The target is the ATP synthase epsilon chain from Clostridia: MTKVGVFVNSFNLKIVTLDGIEYEGDALSVVARTTSGDVCILKNHANYVAPIEVGKIKIKETDKEKVGACAGGFISVLNNNVRIVATTFEFSEDIDTDRANKAKIKAEKRLLEDKNSKMAEIKLKKALLRLEVSQKK

We start from this nanobody, the binder: QVQLVESGGGLVRPGGSLRLSCAASGSSDLLNRMGWYRQAPGKQRELVARINTVGSTKYADSVKGRFTISRDNAKNAVYLQMNSLKPEDTAVYYCNAYDYDGIPSEYWGQGTQVTVSS

In silico complex, binder last:
């Protein structure tokens, strides 16, 4: 009998922000949103660097999957070490849903008053992502 | 403009306790994360503890079980209860906060000295 799991190996994943290390552990895969679409990183991925957009980060571990909200940054793969440097990062269970909903409403109101407000657009995009991620998946 | 004001530092004997407080002024909205960093002479600033608006916490390994962070969202304030203090805890403690709903903004207090000595 072939042993279960021998054909899929983990790699070290670290997610950092200016606030320090947000995640460090062994992952089977990580999915991030780039300008060209989602990228999925597995062990032995070629060296790679790309900017990542406001979007979900999906991490598969041996026994579970985790999802977080990433407000942009970059992903690098160097010799099986995968690093995400993010502007901000929050796992779904750490998101304050009430605060995100208030931020959404506030940004929508600001856009009704000034349709060209870039700050309100950014705040709305981030609030919508947080609400989506807070519902897990 | 957000301002962070720390209080509660001082001189204490080993095994003693102190409680640090930090209040944020100049913002009507809750700050996403608040916390404490410390810096001893000749060392890099290091995270001590942080807490978000839903109460999720992170602690440095060196302080786990001895320090407790809490916040009062109504007052936009953060507290650090430091028990079983050791000489190694001697440092300037800085309040820190993040607001990241828009462009991420980081705020620092002026620092409060904690000295643990016989």
């Amino acid at each position: 009998m072939t042993k279960v799991g021998v054909f899929v190996n983990s790699f070290n994943l670290k997610i950092v922000t200016l606030d320090g290390i947000e995640y460090e552990g062994d992952a089977l895969s990580v999915v991030a949103r780039t300008t060209s679409g989602d990228v999925c990183i597995l062990k032995n991925h070629a060296n790679y660097v790309a900017p990542i957009e406001v979007g979900k980060i999906k991490i598969k571990e041996t026994d579970k999957e985790k999802v977080g909200a990433c407000a942009g940054g970059f992903i690098s793969v160097l010799n099986n070490n995968v690093r995400i440097v993010a502007t901000t990062f929050e796992f779904s269970e750490d998101i304050d849903t009430d605060r995100a909903n208030k931020a959404k409403i506030k940004a929508e109101k600001r856009l009704l008053e000034d349709k060209n407000s870039k700050m309100a657009e950014i705040k709305l995009k981030k609030a919508l992502l947080r609400l989506e991620v807070s519902q897990k998946k | 403009q957000v301002q962070l004001v720390e209080s509660g530092g001082g001189l204490v004997r080993p095994g003693g306790s102190l409680r640090l407080s930090c209040a944020a002024s100049g913002s009507s909205d809750l700050l996403n994360r608040m916390g404490w960093y410390r810096q001893a002479p000749g060392k890099q600033r290091e995270l001590v503890a942080r807490i978000n608006t839903v109460g999720s916490t992170k602690y440095a390994d060196s302080v786990k079980g001895r320090f407790t962070i809490s916040r009062d969202n109504a007052k936009n304030a953060v507290y650090l209860q430091m028990n079983s203090l050791k000489p190694e805890d001697t440092a300037v403690y800085y309040c820190n906060a993040y607001d990241y709903d828009g462009i991420p903004s980081e705020y620092w207090g002026q620092g409060t000295q904690v000295t643990v000595s016989s």

The site on the target has an acidic side, with Asp19, Glu22, Glu90, Asp94 and Asp96, and a helical side where basic Arg99, Lys106, Lys123, Lys126 and Arg130 accompany nonpolar Met119 and Ile122. Numbering is sequential along each chain and follows no antibody scheme. Every structure and every effect on binding here is computed, not measured. Each trial builds on the best design so far and is compared with it.

Trial 1, p.Arg50Gly in CDR2, lowers predicted affinity. The binder's arginine forms salt bridges with target Asp19 and Glu22, which glycine cannot do. That may be the cost, though the variant's placement is too uncertain to inspect.

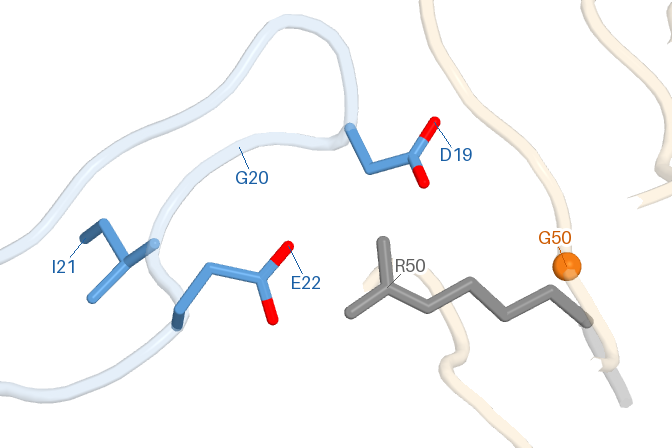
Here is p.Arg50Gly near target Asp19 and Glu22, with the old side chain gray, the new residue orange and target residues blue. Here and below, any dashes link polar atoms that lie close in one sampled model; the discussion ignores those that don't recur across predictions.

Trial 2 is p.Ser56Val, also in CDR2; predicted affinity is higher, and we keep it. Serine's hydrogen bond to target Asp94 gives way to valine packing, while binder Arg33 and Arg50 lose hydrogen bonds to the target backbone. An exposed hydrogen bond competes with water, so packing may be worth more here.

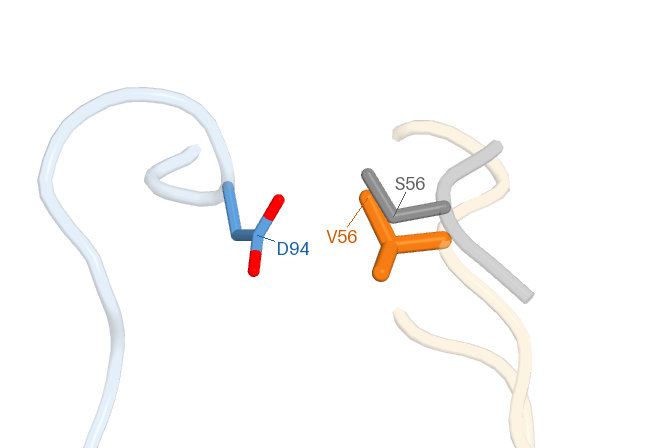
We see p.Ser56Val beside target Asp94.

With p.Tyr100Gly in CDR3, trial 3 gives much lower predicted affinity. The tyrosine lies against target Thr88 and Glu90 and hydrogen-bonds to the latter. Glycine removes that side chain and probably loosens the loop; no reliable complex emerges.

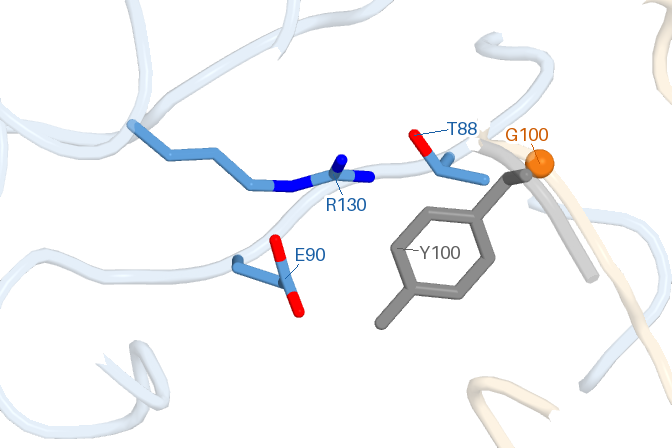
Target Thr88, Glu90 and Arg130 surround p.Tyr100Gly.

Trial 4, p.Tyr100Lys, sends predicted affinity far lower. Lysine could in principle pair with target Glu90, but it lacks the flat ring and brings positive charge near target Arg130. Its actual contacts cannot be modelled with confidence.

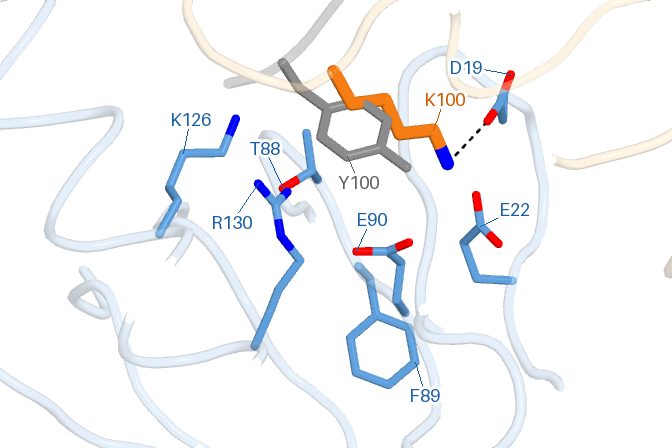
This view places p.Tyr100Lys among target Thr88, Glu90, Lys126 and Arg130.

In trial 5, p.Val54Ile in CDR2 raises predicted affinity and is carried forward. Valine at this stage touches only target Asp96, whereas isoleucine reaches Asp94 too. The extra carbon seems to cover this surface better.

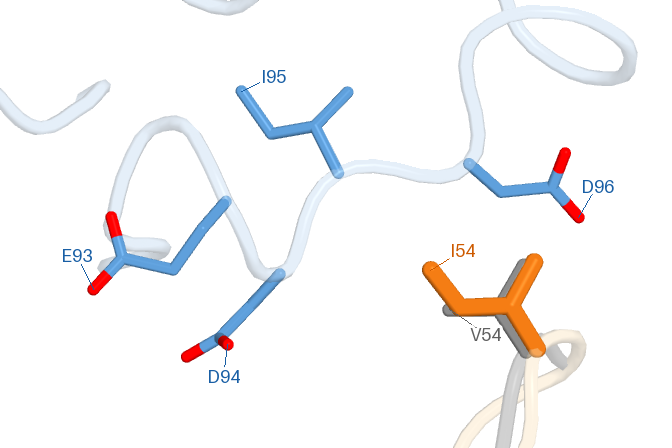
Here p.Val54Ile faces target Glu93 through Asp96.

Trial 6 makes p.Asp29Asn in CDR1, and predicted affinity is lower. A salt bridge with target Lys106 becomes a hydrogen bond. Since the two side chains are nearly the same size, the missing charge is the likely cause.

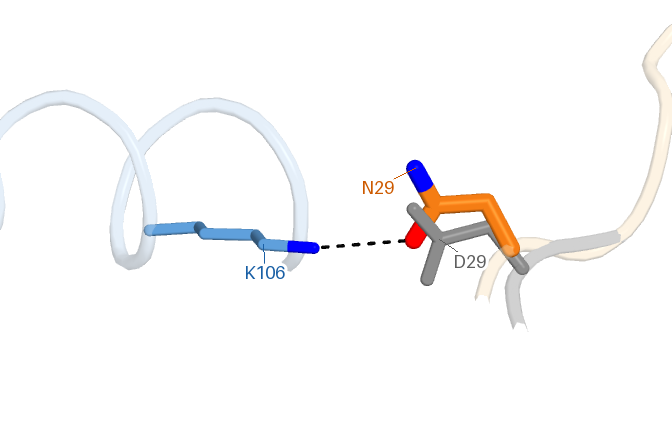
We see p.Asp29Asn with target Lys106.

For trial 7, p.Tyr100Lys + p.Gly102Ser, predicted affinity is much lower. The ring against target Thr88, Glu90 and Arg130 goes, as does the glycine whose backbone bonds to target Lys126. The new arrangement is uncertain, and since lysine alone was already costly, we cannot assign serine a share.

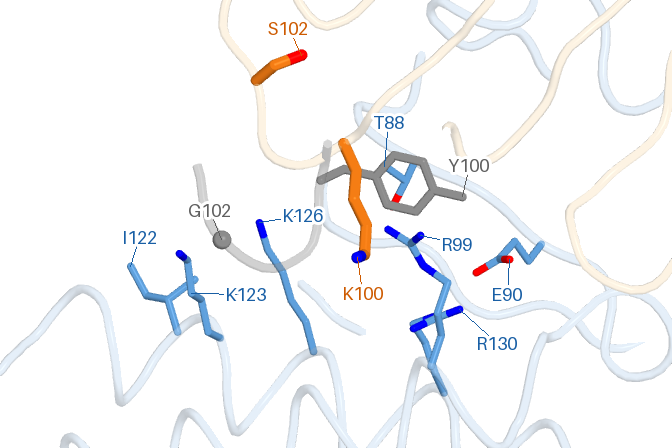
The pair p.Tyr100Lys + p.Gly102Ser appears with target Glu90, Lys126 and Arg130.

Trial 8, p.Leu31Phe in CDR1, gives far higher predicted affinity and joins the best design so far. Both side chains only graze target Arg99, so local contacts do not explain the gain. Elsewhere, binder Leu47 and Lys58 settle against target Asp19, while binder Ile54 leaves target Asp94 and binder Pro104 leaves target Thr87. Perhaps the ring shifts how the nanobody sits.

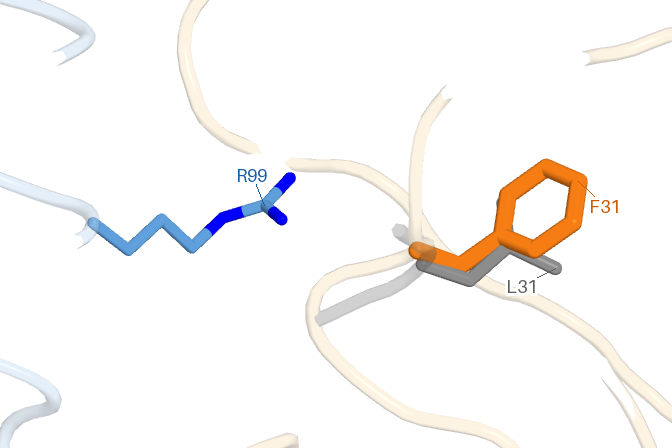
Target Arg99 is drawn beside p.Leu31Phe.

Trial 9 combines p.Arg50Trp + p.Tyr100Glu, and predicted affinity comes out lower. Tryptophan still rests on target Asp19 but gives up the salt bridges to Asp19 and Glu22. Glutamate trades tyrosine's contacts for salt bridges with target Arg99 and Arg130, while binder Asp101 loses its own to Arg99. The new pairs apparently fail to cover the losses, though we cannot separate the two mutations.

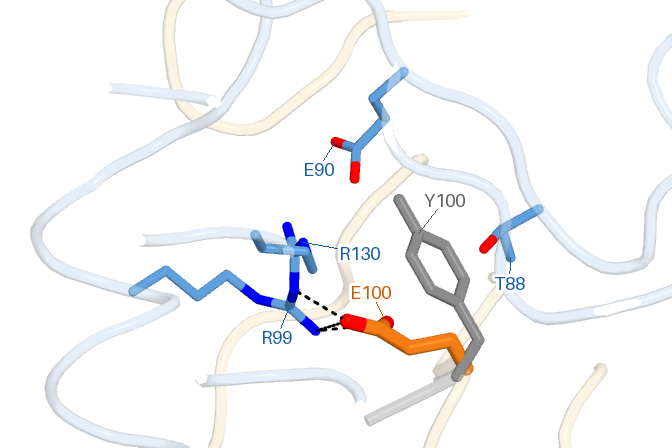
This view shows p.Tyr100Glu with target Thr88, Glu90, Arg99 and Arg130.

After p.Gly102Asp in CDR3, trial 10, predicted affinity is sharply lower. Aspartate gains a salt bridge with target Lys123, but the backbone hydrogen bond to target Lys126 disappears. Glycine may permit a loop shape or close approach that a side chain disturbs.

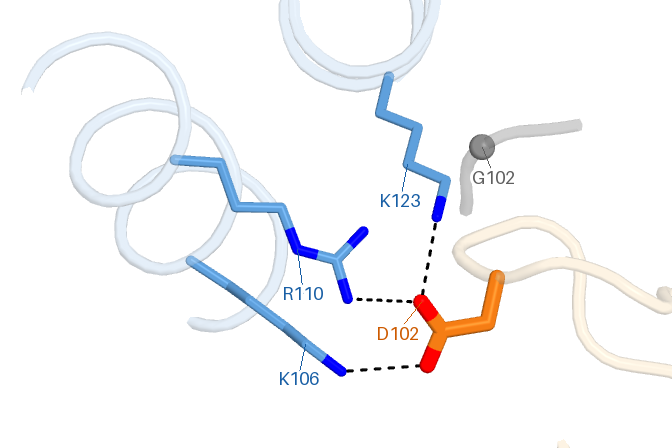
With the old binder laid onto the new pose, p.Gly102Asp appears by target Lys106, Arg110 and Lys123.

Trial 11 brings p.Asn32Tyr to CDR1, with much lower predicted affinity. Asparagine only brushes target Arg99 and Arg130; tyrosine packs against target Glu90 and hydrogen-bonds to it. Binder Tyr100 loses its own packing there, suggesting that the rings compete for one spot.

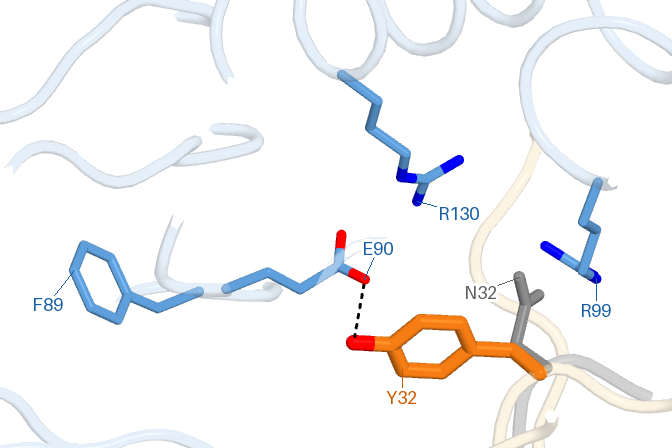
Here is p.Asn32Tyr among target Phe89, Glu90, Arg99 and Arg130.

In trial 12, p.Leu30Ser + p.Thr53Ser, predicted affinity is higher, and both stay. Binder Ser30 in CDR1 keeps the backbone hydrogen bond to target Arg99 and adds one through its hydroxyl; Ser53 in CDR2 preserves the bond to target Asp96. Binder Asn32, Asp101 and Ile103 also gain packing against target Arg99, Ala103 and Ile122, respectively. Neither mutation can take the credit alone.

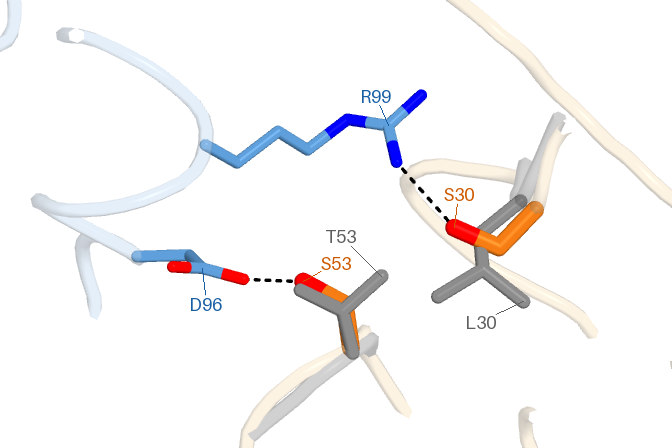
We see p.Leu30Ser + p.Thr53Ser with target Arg99 and Asp96.

Trial 13, p.Gly102Leu, leaves predicted affinity far lower. Leucine retains the backbone bond to target Lys126 and nestles against Met119, Ile122 and Lys123. Across the interface, however, binder Tyr37, Leu47 and Lys58 stop packing against target Asp19. As with aspartate, a side chain here seems to buy local contact at the expense of the overall fit.

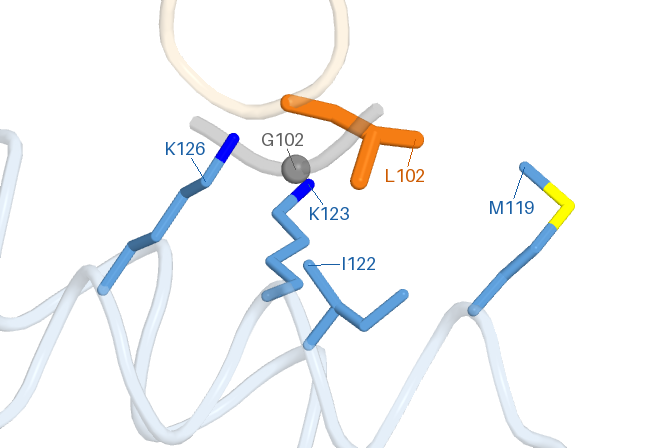
Target Met119, Ile122, Lys123 and Lys126 frame p.Gly102Leu.

Trial 14 pairs p.Arg33Val + p.Asp101Phe, in CDR1 and CDR3, and predicted affinity is much lower. Nonpolar residues cannot replace the arginine's salt bridge to target Asp19 or the aspartate's to target Arg99 and Arg130. Either loss could matter, and there is no dependable structure to consult.

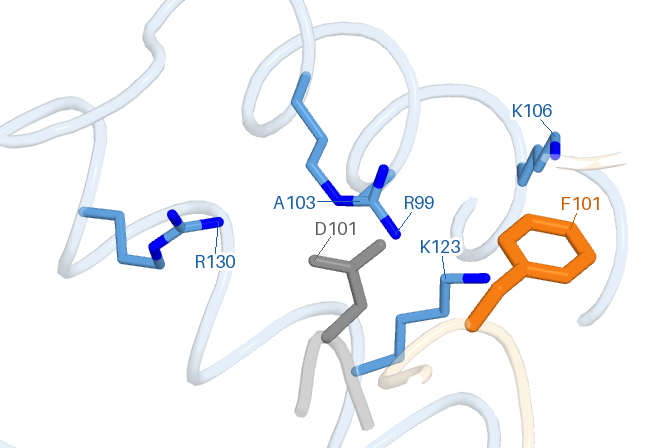
With the variant laid onto the earlier design's pose, p.Asp101Phe appears near target Arg99, Ala103 and Arg130.

With p.Tyr100Met, trial 15 lowers predicted affinity greatly. Methionine still lies against target Thr88 and Glu90 but loses the hydrogen bond to Glu90, and binder Tyr37 and Leu47 lose packing at target Asp19. Despite new contacts elsewhere, a flexible chain seems a poor substitute for a ring bearing a hydroxyl.

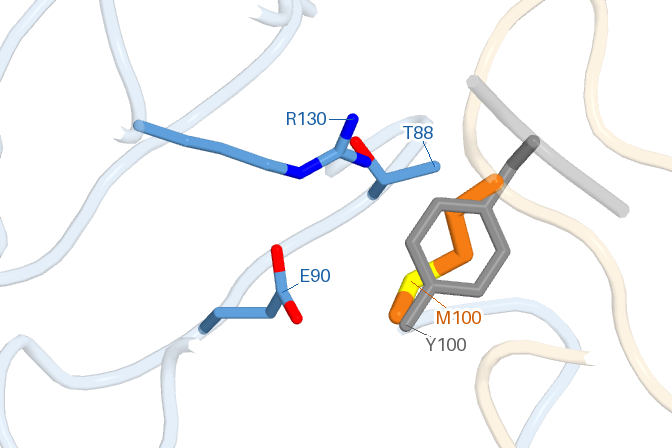
Here p.Tyr100Met sits by target Thr88, Glu90 and Arg130.

Trial 16 is p.Arg50Gln, and predicted affinity is far lower. Neutral glutamine hardly reaches target Asp19, and the salt bridges to Asp19 and Glu22 vanish. Binder Tyr37, Leu47 and Lys58 also lose their packing on Asp19, so arginine may hold this whole cluster together.

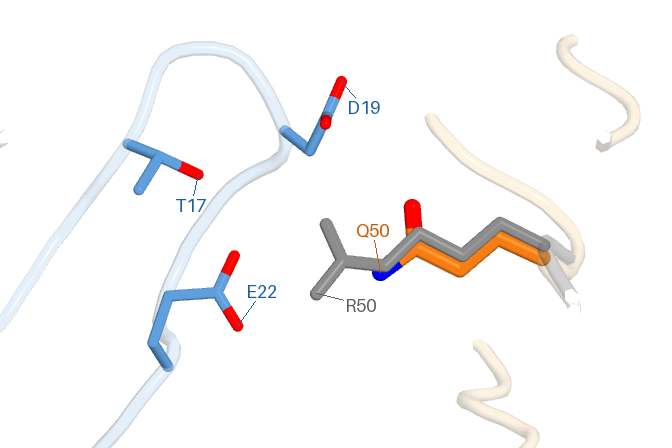
We see p.Arg50Gln opposite target Thr17, Asp19 and Glu22.

In trial 17, p.Ile54Asn yields much lower predicted affinity. Isoleucine in the best design so far covers target Asp94 and Asp96. Asparagine keeps the Asp96 contact and hydrogen-bonds to the backbone of target Asp94 and Ile95, but those bonds may not repay stripping water from an amide.

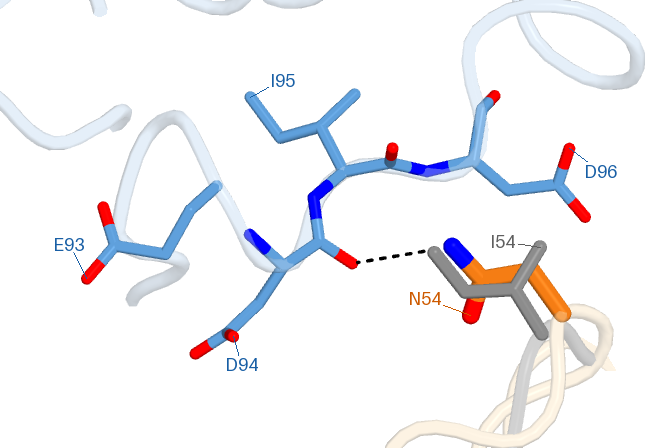
Target Glu93 through Asp96 are drawn around p.Ile54Asn.

For p.Ile54Thr, trial 18, predicted affinity is far lower. Threonine branches like isoleucine but is shorter and polar, and it meets target Asp96 while missing Asp94. Together with valine and asparagine, it suggests that this position rewards nonpolar reach.

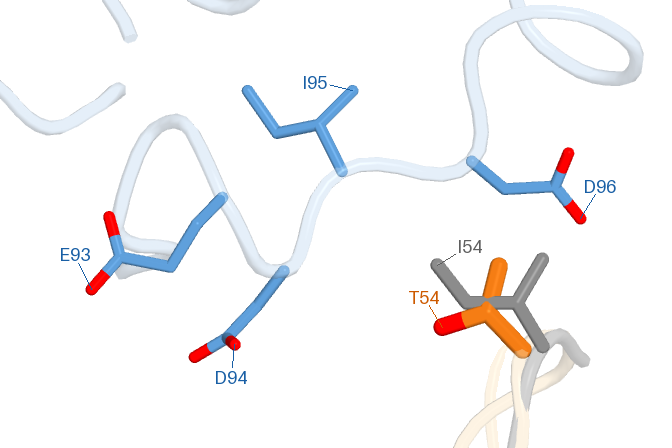
This view sets p.Ile54Thr against target Glu93 through Asp96.

The best design overall carries p.Leu30Ser + p.Leu31Phe + p.Thr53Ser + p.Val54Ile + p.Ser56Val, with a confidently modelled interface and far higher predicted affinity than the start: QVQLVESGGGLVRPGGSLRLSCAASGSSDSFNRMGWYRQAPGKQRELVARINSIGVTKYADSVKGRFTISRDNAKNAVYLQMNSLKPEDTAVYYCNAYDYDGIPSEYWGQGTQVTVSS

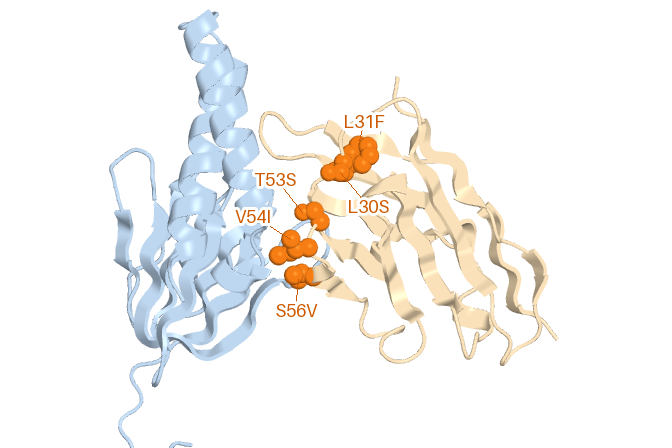
The whole complex shows the target in pale blue and the binder in pale orange, with side chains that differ from the start as orange spheres.

So what does this target want from a binder? The predictions favor matching charges on both sides: binder Arg50 against target Asp19 and Glu22, and an acid at binder position 29, near target Lys106. Binder Arg33 and Asp101 fit that pattern, though they were changed only together. At binder position 100, tyrosine is preferred over every replacement tried, offering both packing and a hydrogen bond at target Glu90.

The predictions also favor nonpolar Ile54 and Val56 over the target's Asp94 and Asp96 patch, phenylalanine at binder position 31, and serines at 30 and 53 as a pair. They argue against polar residues at 54, tyrosine at 32, and aspartate or leucine in place of Gly102. Above all, they caution against a new local contact that comes at the expense of established ones, especially around target Asp19 and Glu90.